# Antibody variants against a ParE-like toxin

The target, a ParE-like toxin of a type II toxin-antitoxin system from Caenispirillum bisanense: MTHLVALPRFQKAAKKMRPAEKAALHDAIRAVVADPAVGDMKVGDLAGTRVHKYRYQATQMLLAYSVSDDGGTITLQAIGTHENFYRDLKRD

The starting antibody Fv: VH: EVQLVESGGGLVQPGGSLRLSCAASGFTVGDYDMHWVRQAPGKGLEWVSAIKGRTGATYYADSVKGRFTISRDNSKNTLYLQMNSLRAEDTAVYYCARERYSDNDPWEEKWVWGQGTLVTVSS VL: DIQMTQSPSSLSASVGDRVTITCQASQDIIYALNWYQQKPGKAPKLLIYDADDLDTGVPSRFSGSGSGTDFTFTISSLQPEDIATYYCQQGLLYPYTFGQGTKVEIK

The predicted pose of the binder on its target:
């Protein structure tokens, strides 16, 4: 049974979203739960982090997450729309 | 004046089949996520099934997988639930519900429910 | 499936009282928590979506708060028309799941 954990950065970003943005995010989270490998695995400083890209209207959104070694836990790390996303993700 | 009107409920024997309909007015069913939710007499709410508006992808509760099929006919603006191999535990009022996923109209209700149709599965 | 646990199962309060109902999810659902009101013989009606957003036309005496796994629904001043059963529901993952309900009565 897949278990979700949301990091504080993720919680803060999601709280600021408009209702329709949250709906698109929920579909993106459902896609990650259905296939934890859907996001591109990152390398270097972000090794172990996957990024799933999804659309909200005309905007491309980025969802960062990691999957535990046994595959049972998905940790939601960050969401964002621009290159500052990767810089902010590295600080944590 | 958004409305959802369910029909097709009734008394059926175990193992039988029914098709529920949900006629929608005031909006286009294909533009929304649509749901069936049921409530056994004197009990709480149980989600049954959904169909996604844009993609048509379908989802089911484990208790009904393989027996129930959600579908829609956009030309009739109607949502359906085909229920096969009915069991006594399927006895409930079945509600059709609309879930909004866009913010094009921020005054639009997030969820709208029909009045329900009773399905009784008994010998 | 995500289990939703409401407390209390029932309560009685006087008109004008503050009423609080809690809902706990078995795992993190972020903000994907709705609150519904259901009066006897009627369909459910959404009051609050995404933990703290009032649906269109819902009176301001209704409010919600919380995130993650712990959520609270409040009626700031109970009115006679608020007699109903209230349900929480998570909308993050399929299957959507409901709490068992809280029956609210007037003393």
């Amino acid at each position: 049974m897949t278990h979700l954990v949301a990091l504080p950065r993720f919680q803060k970003a999601a709280k600021k979203m408009r209702p329709a943005e949250k709906a698109a995010l929920h579909d993106a989270i459902r896609a990650v739960v259905a296939d934890p490998a859907v996001g591109d695995m990152k390398v270097g400083d972000l090794a172990g982090t996957r990024v799933h890209k999804y659309r909200y209207q005309a905007t491309q959104m980025l969802l960062a997450y990691s999957v535990s070694d046994d595959g049972g836990t998905i940790t939601l790390q960050a969401i964002g729309t621009h290159e500052n996303f990767y810089r902010d993700l590295k600080r944590d | 004046e958004v409305q959802l009107v369910e029909s097709g409920g009734g008394l059926v024997q175990p193992g039988g089949s029914l098709r529920l309909s949900c006629a929608a007015s005031g909006f286009t069913v294909g533009d929304y996520d649509m749901h069936w939710v049921r409530q056994a007499p004197g009990k709480g709410l149980e989600w049954v099934s959904a169909i996604k508006g844009r993609t048509g992808a379908t989802y089911y509760a484990d208790s009904v997988k393989g027996r129930f099929t959600i579908s829609r006919d956009n030309s009739k603006n109607t949502l359906y639930l085909q229920m096969n191999s009915l069991r006594a535990e399927d006895t409930a009022v079945y509600y059709c519900a609309r879930e909004r996923y866009s913010d094009n109209d921020p005054w639009e209700e997030k969820w709208v429910w029909g009045q329900g149709t009773l399905v009784t599965v008994s010998s | 499936d995500i289990q939703m646990t409401q407390s209390p199962s029932s309560l009685s309060a006087s008109v004008g009282d503050r009423v609080t109902i809690t809902c706990q999810a078995s795992q993190d659902i972020i903000y994907a928590l709705n609150w519904y009101q259901q009066k006897p013989g009627k369909a459910p009606k959404l009051l609050i979506y995404d933990a703290d957003d009032l649906d269109t036309g819902v009176p301001s005496r209704f409010s919600g708060s919380g995130s993650g796994t712990d959520f609270t629904f409040t009626i700031s001043s109970l009115q006679p028309e608020d007699i109903a059963t209230y349900y929480c529901q998570q909308g993050l993952l399929y299957p959507y799941t409901f709490g068992q309900g809280t029956k609210v009565e007037i003393k």

The site spans the target's N-terminal strand (H3 to A6) and a mostly helical stretch from F10 to V33, rich in basic residues. Binder residues are marked HC (heavy chain) or LC (light chain) and numbered sequentially along each chain; unmarked residues are the target's. All structures and binding effects here are computed, not measured. The template is the best design so far.

## LC L92F

LC L92 rests against H26 and I29, and its backbone hydrogen-bonds to R30. Does swapping in phenylalanine change the binder's hold?

Yes, the predicted hold is far weaker. No reliable pose emerges; perhaps the rigid ring fits poorly where branched leucine sits.

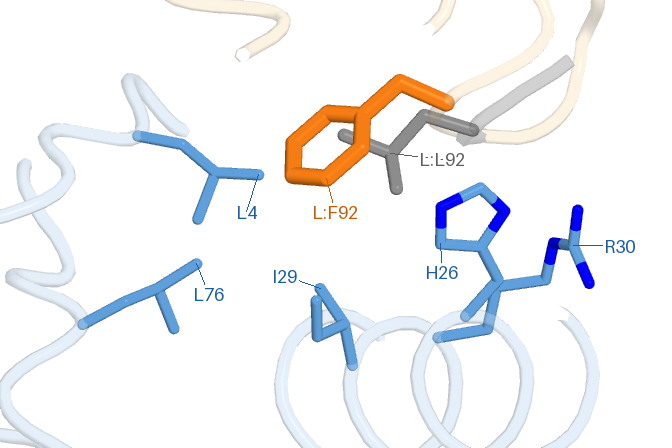
LC L92F near H26, I29 and R30, with the old side chain gray, the new one orange and target residues blue. In every panel, a dashed line is a polar contact in that particular model; only those that persist from model to model count as bonds in the text.

## LC Y94Q/Y96D

LC Y94 lies against R30, and LC Y96 hydrogen-bonds to it. Do glutamine and aspartate grip more tightly?

Seemingly not; the modelled grip loosens greatly, leaving the pose uncertain. R30 may prefer aromatic neighbors to an opposite charge, though neither substitution is isolated.

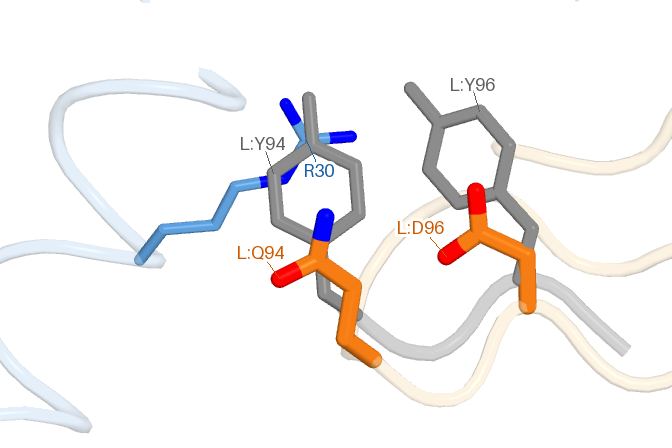
LC Y94Q/Y96D beside R30.

## HC Y101A/LC L92G

HC Y101 grazes A20 and A23, while LC L92 contacts H26, I29 and R30. Does trimming them to alanine and glycine make a weaker binder?

Yes, a much weaker one is predicted, with no dependable pose. Lost packing and a floppier loop could both contribute.

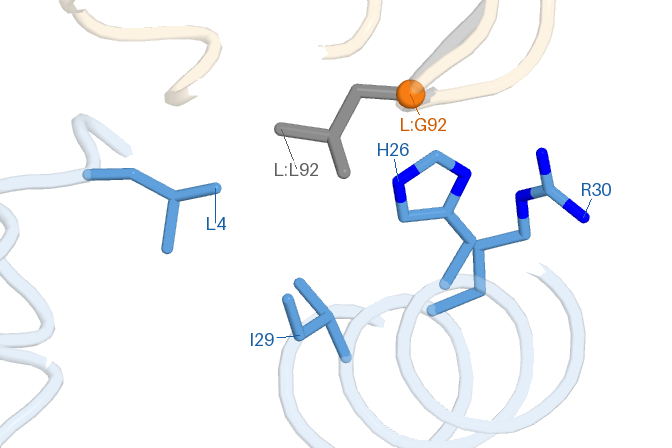
LC L92G laid onto the template's pose, near H26, I29 and R30.

## HC D103M/LC L92W

HC D103 touches P19 and A20 and hydrogen-bonds to the A20 backbone; LC L92 meets H26, I29 and R30. Are methionine and tryptophan likely to harm binding?

Yes, severe harm is predicted, and the binder's placement is unclear. The missing carboxylate, the bulky indole or both may be responsible.

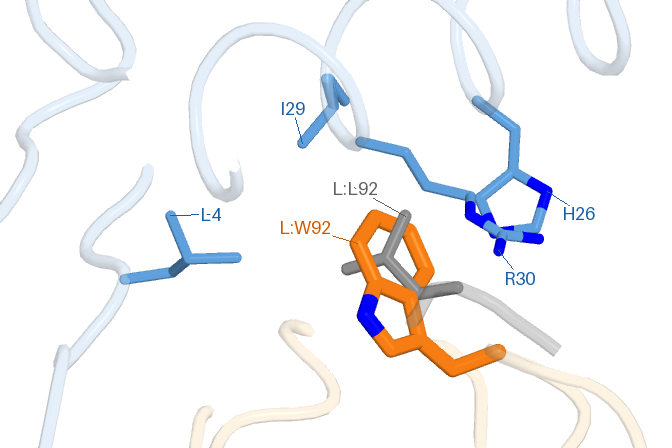
LC L92W near H26, I29 and R30.

## LC L93Y

LC L93 nestles among L4, R30 and V33. Does tyrosine favor or disfavor binding?

It strongly disfavors predicted binding. No trustworthy pose results; this largely nonpolar patch may lack room for a ring with a polar tip.

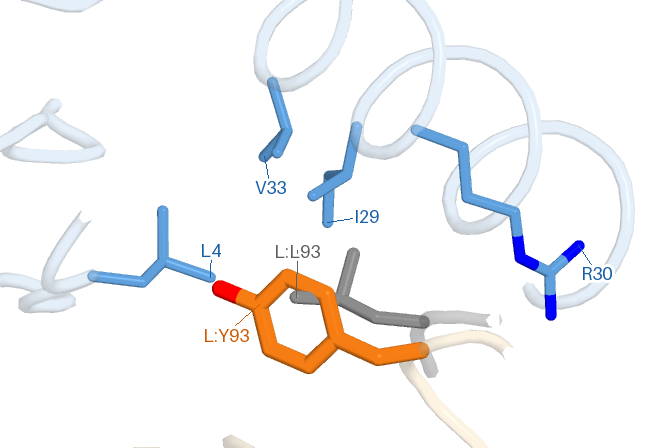
LC L93Y among L4, I29, R30 and V33.

## HC S102L/LC L92N

HC S102 only brushes A20, whereas LC L92 engages H26, I29 and R30. With leucine and asparagine in their respective places, is the variant better, worse or tied?

Far worse, by prediction, and without a clear pose. Asparagine is near leucine in size but polar, which may spoil packing, although the HC substitution could also matter.

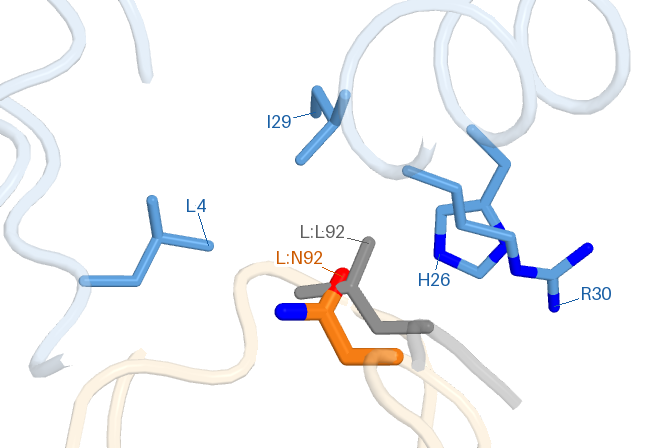
LC L92N near H26, I29 and R30.

## LC L92P

LC L92 offers its side chain to H26 and I29 and its backbone to R30. If we swap in proline, does the binder hold on differently?

Yes, it is predicted to lose much of its hold, and its pose is unresolved. Proline probably cannot match leucine's reach and may distort the backbone.

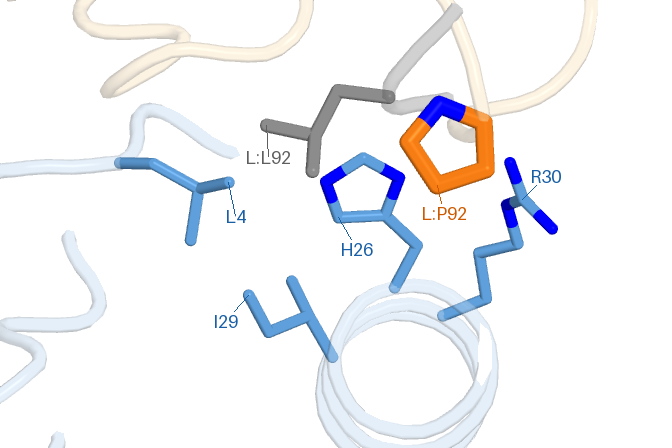
LC L92P laid onto the template's pose, near H26, I29 and R30.

## LC Y94N

LC Y94 leans on R30. Does asparagine here hold the target more tightly?

Seemingly not; the computed grip loosens. Asparagine hardly reaches R30, suggesting that the ring supplies useful packing. Elsewhere, LC D53 gains a salt bridge to K22, but HC D103 loses its P19 contact and A20 hydrogen bond.

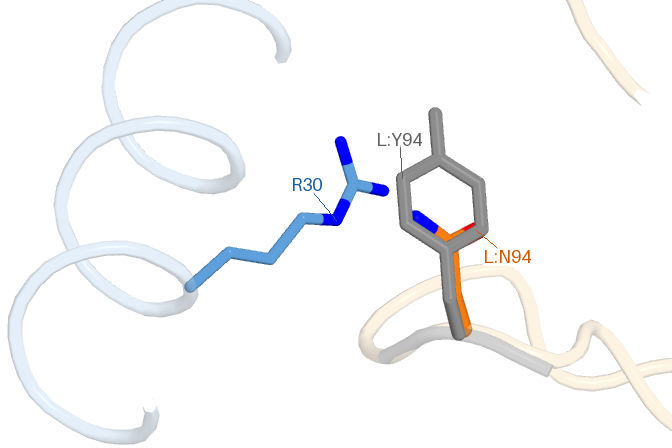
LC Y94N beside R30.

## LC L92R

LC L92 sits against H26 and I29, with its backbone bonded to R30. Would arginine make this a weaker binder?

Yes, far weaker in the prediction, which yields no convincing pose. A long, positive side chain plausibly suits neither nonpolar I29 nor positive R30.

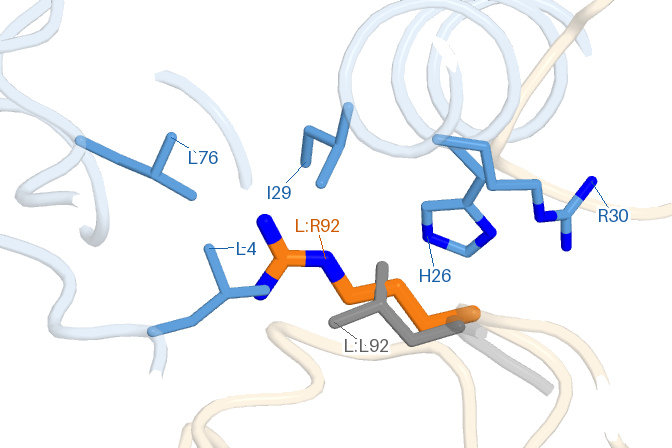
LC L92R laid onto the template's pose, near H26, I29 and R30.

## LC Q27H

LC Q27 contacts H3 and hydrogen-bonds to the backbone of L4. Is histidine likely to be harmful?

No, it is predicted to be about neutral, and the template stays. Histidine touches M1 and H3, perhaps offsetting the loss of the hydrogen bond and of the contact between LC L93 and V33.

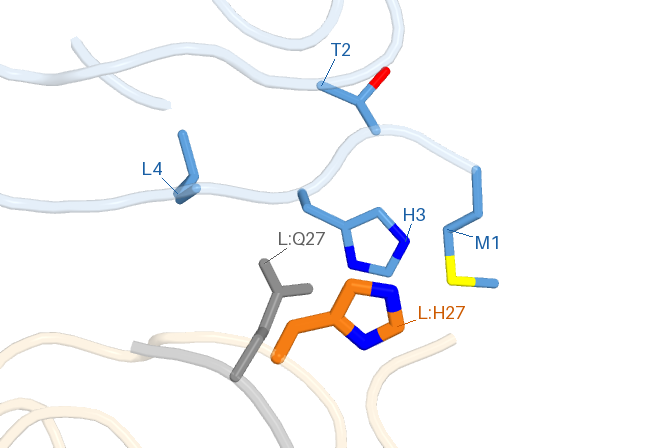
LC Q27H beside M1, T2, H3 and L4.

## HC D103Q/LC Y94G

HC D103 meets P19 and A20, and LC Y94 flanks R30. Do glutamine and glycine favor or disfavor binding?

They disfavor modelled binding. The glutamine merely skims Q57, and the glycine makes no lasting contact. LC D53 gains a salt bridge to K22, but LC D28 loses its hydrogen bond to Q11 and LC L92 leaves I29. The cost may therefore be spread across the interface.

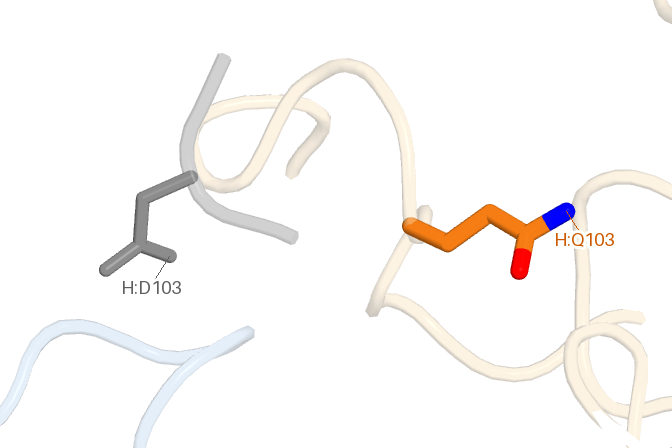
HC D103Q, with the old binder laid onto the new pose and no target residue close enough to draw.

## LC G91P

LC G91 hydrogen-bonds to R30 through its backbone. Is proline better, worse or a tie?

Far better, by prediction, and this variant becomes the template. The backbone bond persists, so proline may stiffen the loop in a shape suited to R30. HC Y101 now meets P19, HC D103 shifts from P19 to R18, and LC L93 loses its R30 contact.

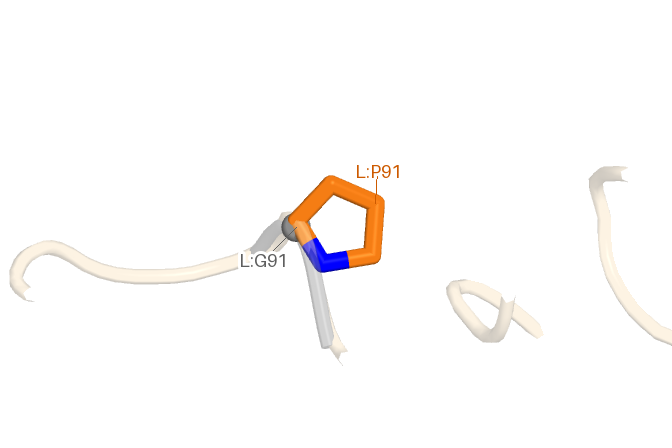
LC G91P, with no target residue close enough to draw.

## LC L92W/Y94W

In the new template, LC L92 touches H26 and keeps its backbone bond to R30, which LC Y94 lies against. Do two tryptophans alter the hold?

Yes, the predicted hold falls sharply, with no credible pose. The indoles may crowd the target helix, though their effects cannot be separated.

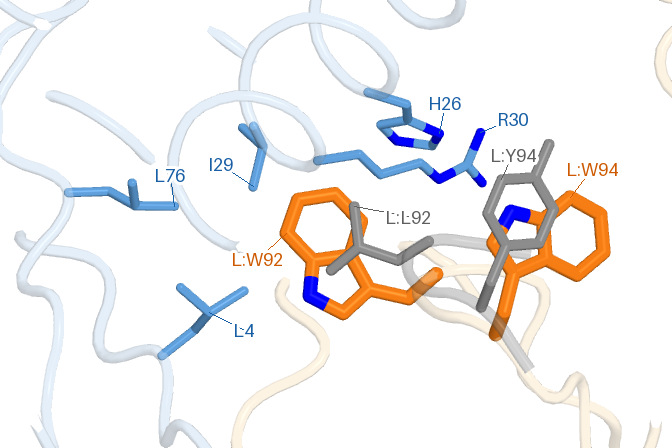
LC L92W/Y94W near H26, I29 and R30.

## HC D103N/LC Y94I

HC D103 now lies against R18 and A20, with a salt bridge to R18 and hydrogen bonds to Y56 and the A20 backbone. LC Y94 contacts R30. Do asparagine and isoleucine grip more tightly?

Seemingly not; the computed grip is much looser. Asparagine scarcely reaches A20, isoleucine only grazes R30, and HC Y101 leaves P19. Losing the charge, the ring or both probably explains this.

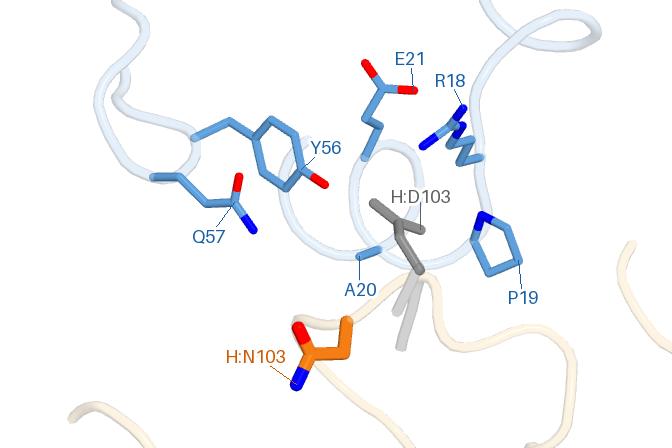
HC D103N near R18, P19, A20 and Y56.

## HC R54G/D105L

Neither HC R54 nor HC D105 touches the target consistently. Do glycine and leucine make a weaker binder?

Not weaker; it is predicted to be stronger, and both substitutions join the template. Neither new residue makes a lasting contact, so contacts do not explain the gain.

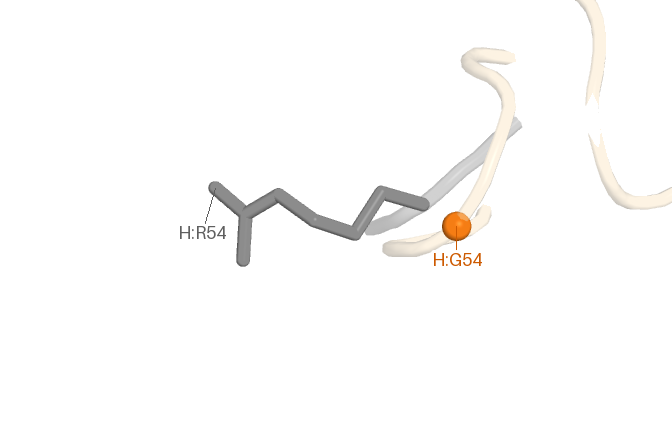
HC R54G, with no target residue close enough to draw.

## LC A32V

LC A32 just brushes H26. Is valine likely to harm binding?

No, a benefit is predicted, and the substitution is kept. Valine presses against H26, probably filling a small gap. LC D53 gains salt bridges to K15 and K22, and LC I30 moves from F10 to A6.

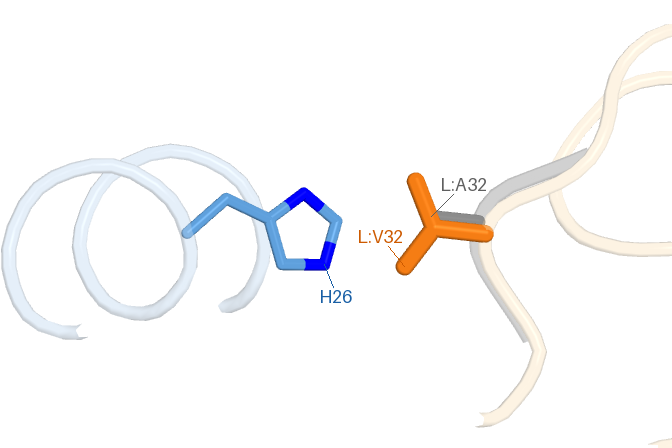
LC A32V beside H26.

## What this target wants from a binder

The best design carries HC R54G/D105L and LC A32V/G91P, and is predicted to bind far better than the start, in a confidently modelled pose.

Its sequence: VH: EVQLVESGGGLVQPGGSLRLSCAASGFTVGDYDMHWVRQAPGKGLEWVSAIKGGTGATYYADSVKGRFTISRDNSKNTLYLQMNSLRAEDTAVYYCARERYSDNLPWEEKWVWGQGTLVTVSS VL: DIQMTQSPSSLSASVGDRVTITCQASQDIIYVLNWYQQKPGKAPKLLIYDADDLDTGVPSRFSGSGSGTDFTFTISSLQPEDIATYYCQQPLLYPYTFGQGTKVEIK

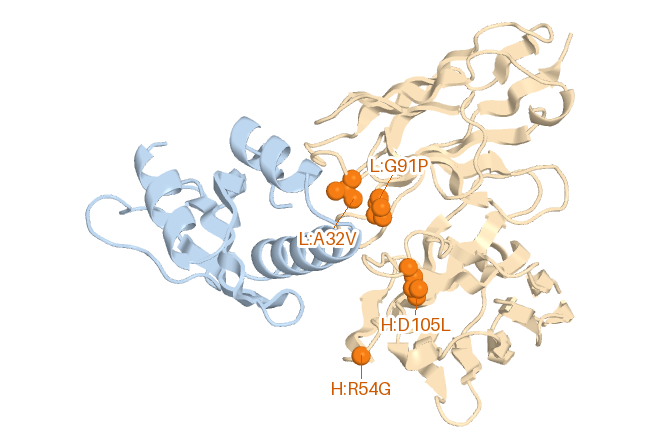
The final complex, with the target pale blue, the binder pale orange and side chains that differ from the start as orange spheres.

The predictions favor an LC loop fitted around H26, I29 and R30: proline at LC 91, leucines at LC 92 and 93, and tyrosine at LC 94. LC Y96 adds a hydrogen bond to R30, though it is never varied alone. Valine at LC 32 extends the packing on H26, while LC 27 accepts glutamine or histidine.

Around this core, the model pairs opposite charges: LC D50, LC D52 and LC D53 with the K15 and K22 patch, HC D103 with R18, and HC K52 with D27.

The predictions argue against aromatic, positive or proline side chains at LC 92, tyrosine at LC 93 and a small polar residue at LC 94. Glycine or asparagine at LC 92 and a neutral residue at HC 103 also look unfavorable, although that evidence comes only from paired substitutions.